Substitutions in a minibinder against a bacterial polyketide cyclase

The target was a bacterial polyketide cyclase with this sequence: MNTRELTKAVIDGIMAGKILETFDRYYADEVVMSENGVNPRVGKATNRTYEEQFVNNVQFHGATVGRVLVDGDHSAVEWTFDLTPRGGSRVTQRQVAVQTWKNGKIVREDFYHG

The starting minibinder had this sequence: SEEELKRKIEEVLKLAKELFSEKNYKEFKKLLEEVKALESEGFAEVVEMALEFLKAAKKGKYKETEGTAFFLIDQLRLAKRSYEEEKRRQ

All structures and binding effects described here were computed, and none were measured.

The first mutant combined E to W at position 52 with F to V at position 71, and binding was predicted to weaken greatly relative to the starting design. In binder helix 3, E52 had formed a salt bridge with target R86, whereas tryptophan found no lasting partner. In helix 4, F71 had rested against target Y50, Q53, F54 and N57, and the smaller valine no longer reached N57. Either loss could have mattered. The starting design remained the template, the best design so far and the basis for the next mutant.

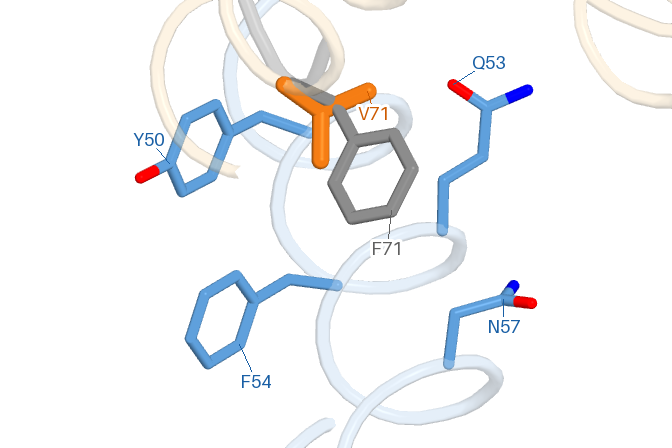
F to V at position 71 beside target Y50, Q53, F54 and N57, with the old side chain gray, the new one orange and target residues blue. Here and below, any dashes link polar atoms that lie close in one sampled model; a bond that most other predictions lack is treated as absent in the text.

Modelling suggested that E to S at position 64 enhanced recognition of the target. The glutamate, in the loop before binder helix 4, had lain against target A45 and T46 while its backbone hydrogen-bonded to T49. Serine gave up A45, kept the other contacts and added a hydrogen bond to T46. A short hydroxyl side chain probably suited this close approach to a threonine. The mutant became the template.

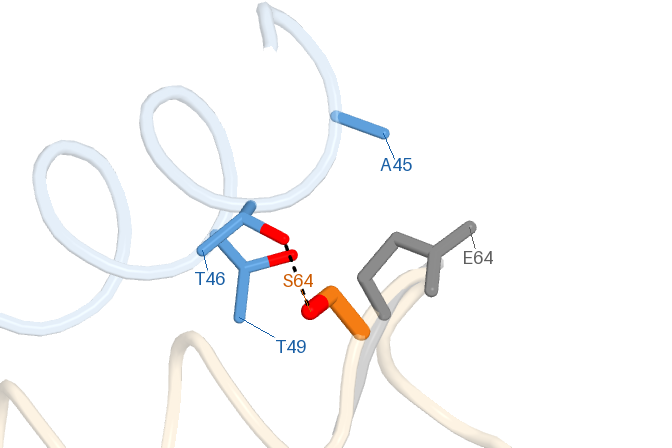
E to S at position 64, with target A45, T46 and T49.

After E to Y at position 52, predicted binding was on par with that of the template. The salt bridge to target R86 disappeared, and tyrosine made no persistent contact in its place. The ion pair therefore seemed to contribute little, as is common where water competes for the charges. The template kept E52.

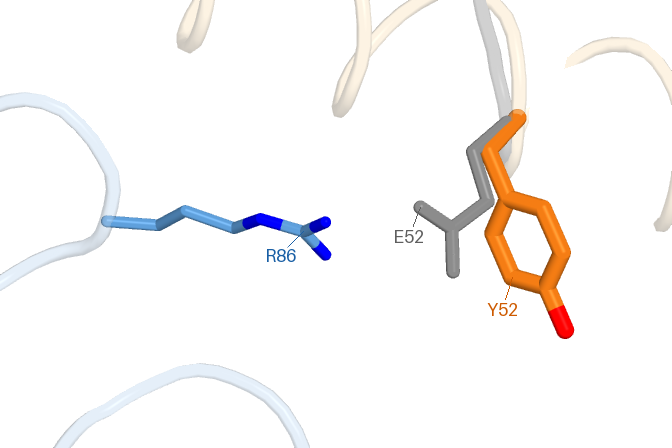
E to Y at position 52, with target R86.

Pairing F to Q at position 70 with Q to Y at position 75, both in helix 4, strongly disfavored modelled binding. Binder F70 had touched target N39, R41, T46 and Y50, and binder Q75 had hydrogen-bonded to target N57. The mutant docked differently, leaving Q70 without a stable contact and setting Y75 against target L69, E78 and V96, with a hydrogen bond to E78. The shift could not be assigned to either substitution alone, and neither was kept.

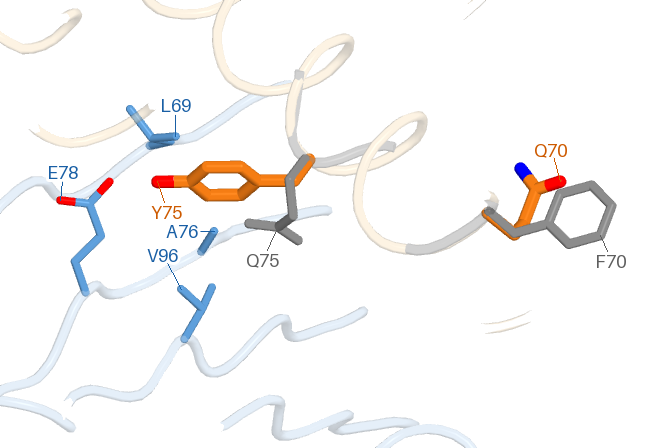
Q to Y at position 75 and F to Q at position 70, with the old binder overlaid on the new pose beside target L69, A76, E78 and V96.

With F to Y at position 70, binding was expected to remain essentially unchanged. Tyrosine preserved the ring's contacts with target N39, R41, T46 and Y50 and added a hydrogen bond to the backbone of P40. The ring appeared to do the useful work, while the new bond perhaps only repaid the cost of taking a hydroxyl out of water. The template retained F70.

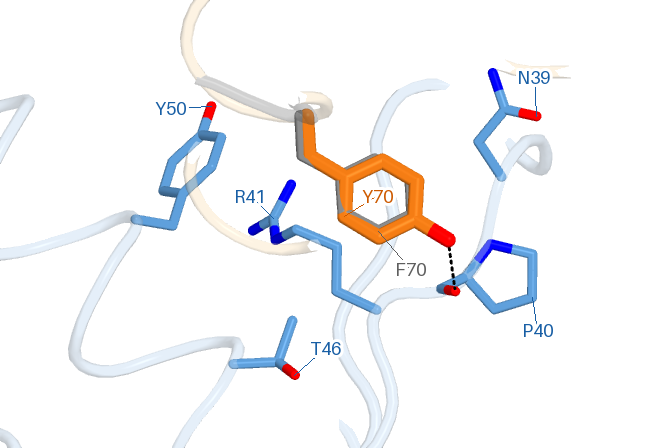
F to Y at position 70, with target N39, P40, R41, T46 and Y50.

The calculations suggested that E to Y at position 85 had little effect on recognition. This glutamate, late in binder helix 4, had only grazed target V91, and tyrosine settled on no target residue. The position seemed too peripheral for a ring to help, and the substitution was not carried forward.

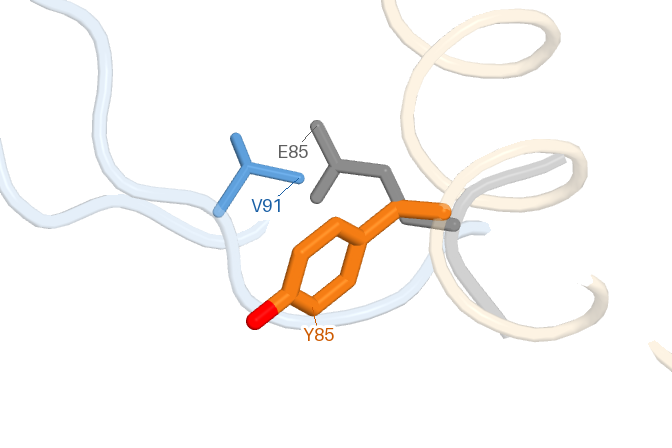
E to Y at position 85, with target V91.

Computed binding after E to W at position 45 and D to L at position 74 was far worse than that of the template. In binder helix 3, E45 had lain against target R86 and G87 and paired with the arginine's charge, but tryptophan held none of these contacts. In helix 4, D74 had made a salt bridge to target R41 and a hydrogen bond to Y50, while leucine merely touched Y50. Removing the aspartate's charge from the vicinity of target E35 apparently did not offset the combined losses. Both substitutions were dropped, their separate costs unknown.

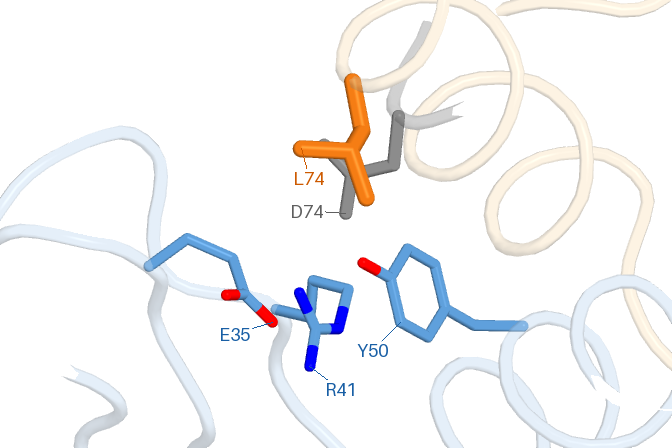
D to L at position 74, with target E35, R41 and Y50.

F to N at position 70 disfavored binding in the model. Asparagine still met target R41 and Y50 but fell short of N39 and T46. A small polar amide presumably could not cover the surface that an aromatic ring spanned, and the template stayed as it was.

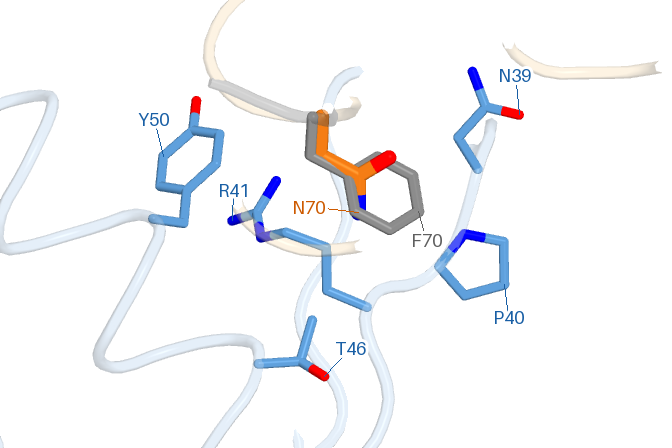
F to N at position 70, with target N39, P40, R41, T46 and Y50.

When F to E was applied at position 70, binding was predicted to weaken sharply. Glutamate likewise touched only target R41 and Y50, although it formed a salt bridge with R41. The likely explanation was that an ion pair could not pay for both the missing ring and the partial burial of a charge. Phenylalanine stayed.

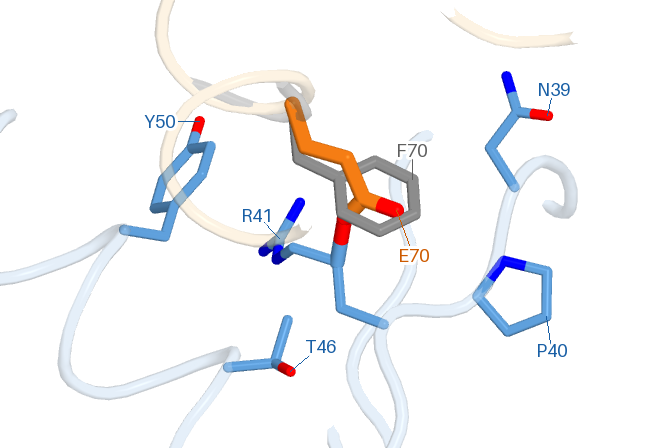
F to E at position 70, with target N39, P40, R41, T46 and Y50.

The model indicated that M to V at position 49, in helix 3, improved recognition. Methionine had reached target N57 and R86, whereas valine touched only R86, so the local contacts did not explain the gain. Elsewhere, binder E45 acquired a hydrogen bond to the backbone of target G87, and binder Y83 replaced S82 against target G88. The compact side chain may have let the binder settle better against this target loop. This mutant, carrying S64 and V49, became the template.

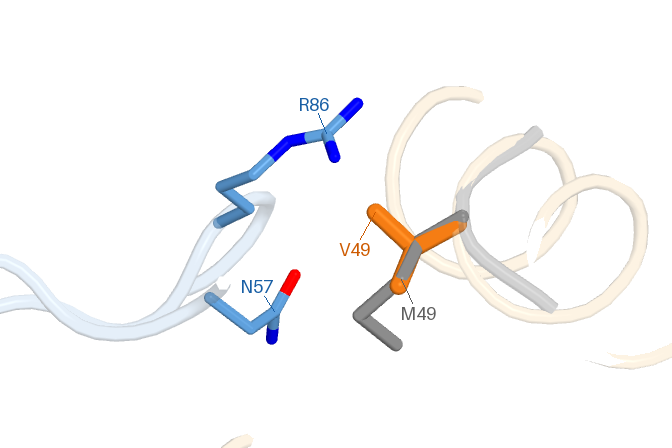
M to V at position 49, with target N57 and R86.

Predicted binding after S to R at position 64 fell far below that of the template. Arginine kept the backbone hydrogen bond to target T49 and lay against A45 and T46, much as the original glutamate had, but lost the hydrogen bond to T46. That loss, perhaps with the added bulk, seemed to outweigh a hydrogen bond gained between binder Q75 and target N57. Serine was retained.

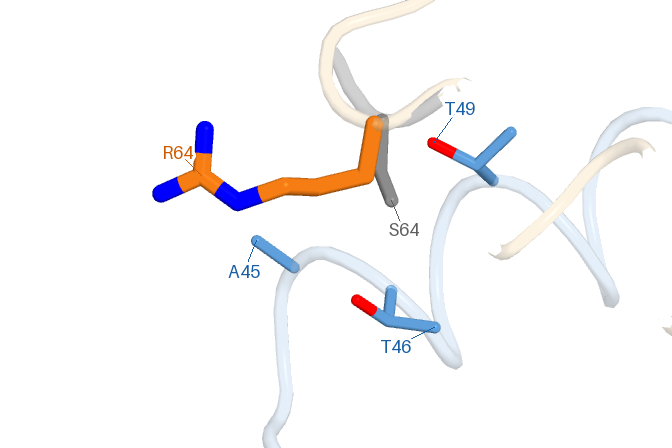
S to R at position 64, with target A45, T46 and T49.

E to K at position 52 had a roughly neutral influence on computed binding. The substitution replaced the salt bridge to target R86 with a positive charge close to that arginine. Tolerance of even a reversed charge reinforced the inference that this pairing mattered little, possibly because both side chains could move in solvent. The template was unchanged.

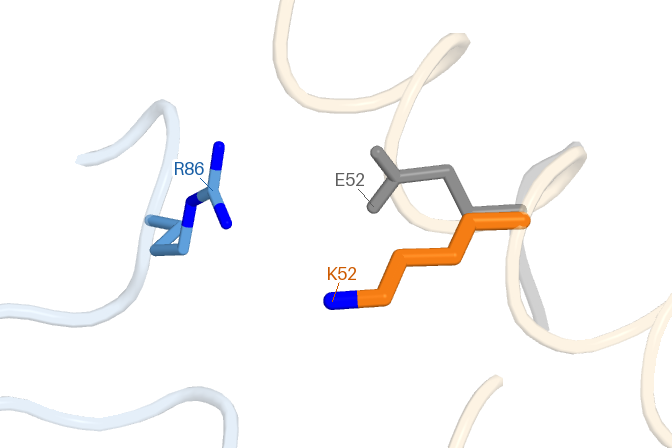
E to K at position 52, with target R86.

With S to V at position 64, the hold on the target was expected to loosen greatly. Valine touched target A45 and T46 and preserved the backbone bond to T49, but had no hydroxyl to offer T46. The salt bridge between binder E45 and target R86 also disappeared. Since valine is fairly small, serine's advantage probably lay in hydrogen bonding and not in size alone. The mutant was set aside.

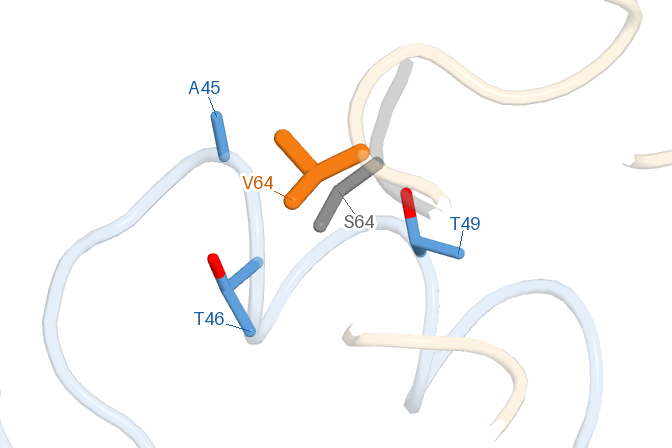
S to V at position 64, with target A45, T46 and T49.

Modelling suggested that E to Q at position 86, near the end of helix 4, left recognition about the same. Both the acid and the amide rested against target S89 and hydrogen-bonded to it. A neutral serine can partner either group, so the charge appeared dispensable. The template kept E86.

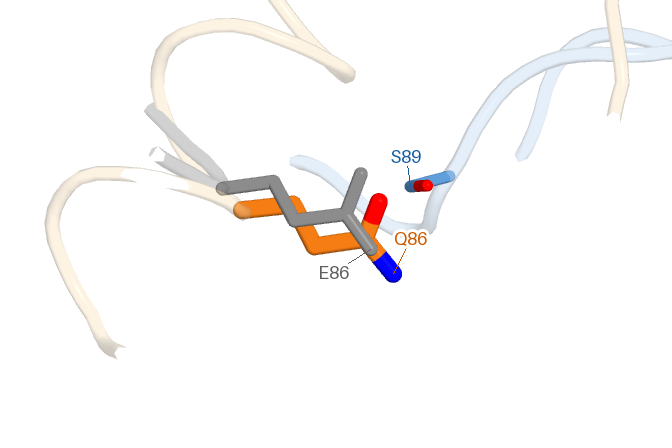
E to Q at position 86, with target S89.

After T to S at position 68, early in helix 4, modelled binding was much poorer than that of the template. Serine maintained the hydrogen bond to target Q53 but lost threonine's close packing against that residue, and binder Y62 lost contact with target E52. Threonine's extra methyl group probably filled space and helped to orient the hydroxyl. The template retained T68.

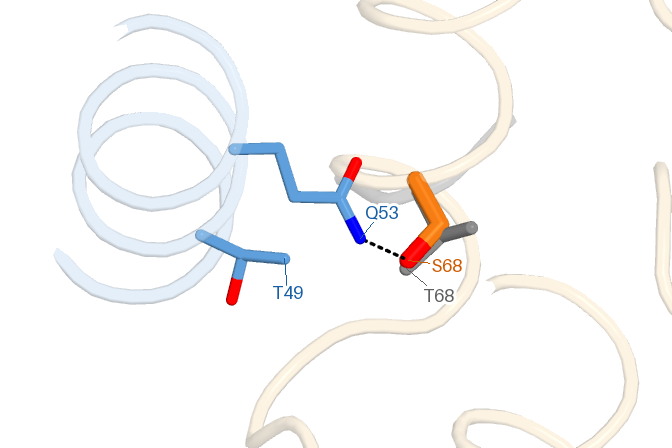
T to S at position 68, with target T49 and Q53.

E to Y at position 45 strongly disfavored predicted binding. Tyrosine still lay against target R86 and G87, but a hydrogen bond to R86 replaced the salt bridge, and the bond to the G87 backbone vanished. Farther away, binder D74 lost its salt bridge to target R41, and binder L78 parted from target L83 and P85. The carboxylate thus seemed to help seat the binder as a whole, and it was kept.

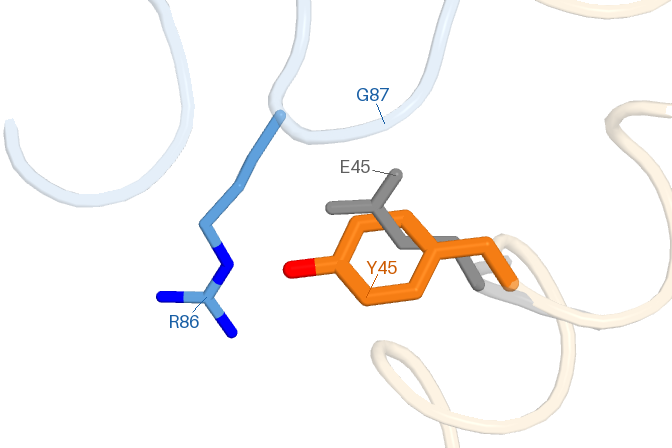
E to Y at position 45, with target R86 and G87.

When G to S was introduced at position 42, in helix 3, binding was predicted to weaken. Glycine had only brushed target G87, and serine made no lasting contact. However, binder E45 lost both its salt bridge to target R86 and its bond to the G87 backbone, and binder Y83 no longer packed against G87. Glycine may have left room for these residues to meet the target loop, and it stayed in the template.

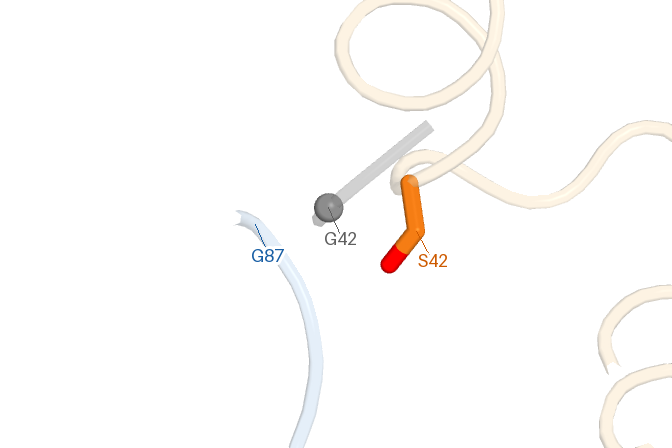
G to S at position 42, with target G87.

The model suggested that F to N at position 53, together with R to K at position 81, enhanced recognition. In binder helix 3, asparagine exchanged the ring's contacts with target Q53 and N57 for a hydrogen bond to Q53. In helix 4, lysine gave up arginine's hydrogen bonds to target Q93 and the backbone of G114 and lay against V91 instead. Binder V49 also reached target N57, binder Q75 bonded to the backbone of N57, and binder L78 met target V58. Smaller side chains may have allowed a closer fit, although neither substitution could be credited alone. Both were kept.

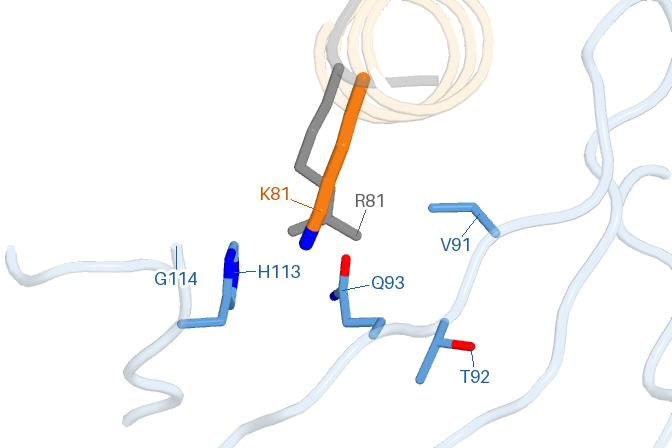
R to K at position 81, with target V91, T92, Q93, H113 and G114.

That mutant was the best design overall, and its predicted binding was far better than that of the start, with a confidently modelled interface. It carried M to V at position 49, F to N at position 53, E to S at position 64 and R to K at position 81.

Its sequence was: SEEELKRKIEEVLKLAKELFSEKNYKEFKKLLEEVKALESEGFAEVVEVALENLKAAKKGKYKSTEGTAFFLIDQLRLAKKSYEEEKRRQ

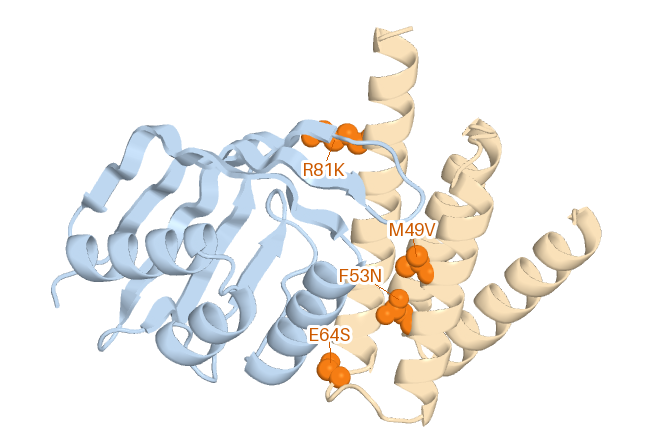
The final complex, with the target pale blue, the binder pale orange and the side chains that differ from the start as orange spheres.

Along the target helix running from A45 to N57, the predictions favored aromatic packing flanked by closely fitted hydroxyl groups. Binder position 70 needed phenylalanine or tyrosine against target N39, R41, T46 and Y50, and neither asparagine nor glutamate could stand in. Position 64 did best with serine bonded to target T46, ahead of glutamate, arginine and valine, whereas position 68 preferred threonine to serine against target Q53. Binder F71 and D74 also seemed worth preserving around target Y50, although each was changed only in a double mutant.

At the target loop containing R86 and G87, the predictions favored a binder with glutamate at position 45, compact valine at 49 and glycine at 42. They argued against an aromatic residue at 45 and against even a side chain as small as serine at 42. Asparagine at 53 and lysine at 81 were favored as a pair. Binder positions 52, 85 and 86 tolerated the single substitutions tried and offered no predicted gain, and an added hydrogen bond or salt bridge was not in itself enough to improve computed binding.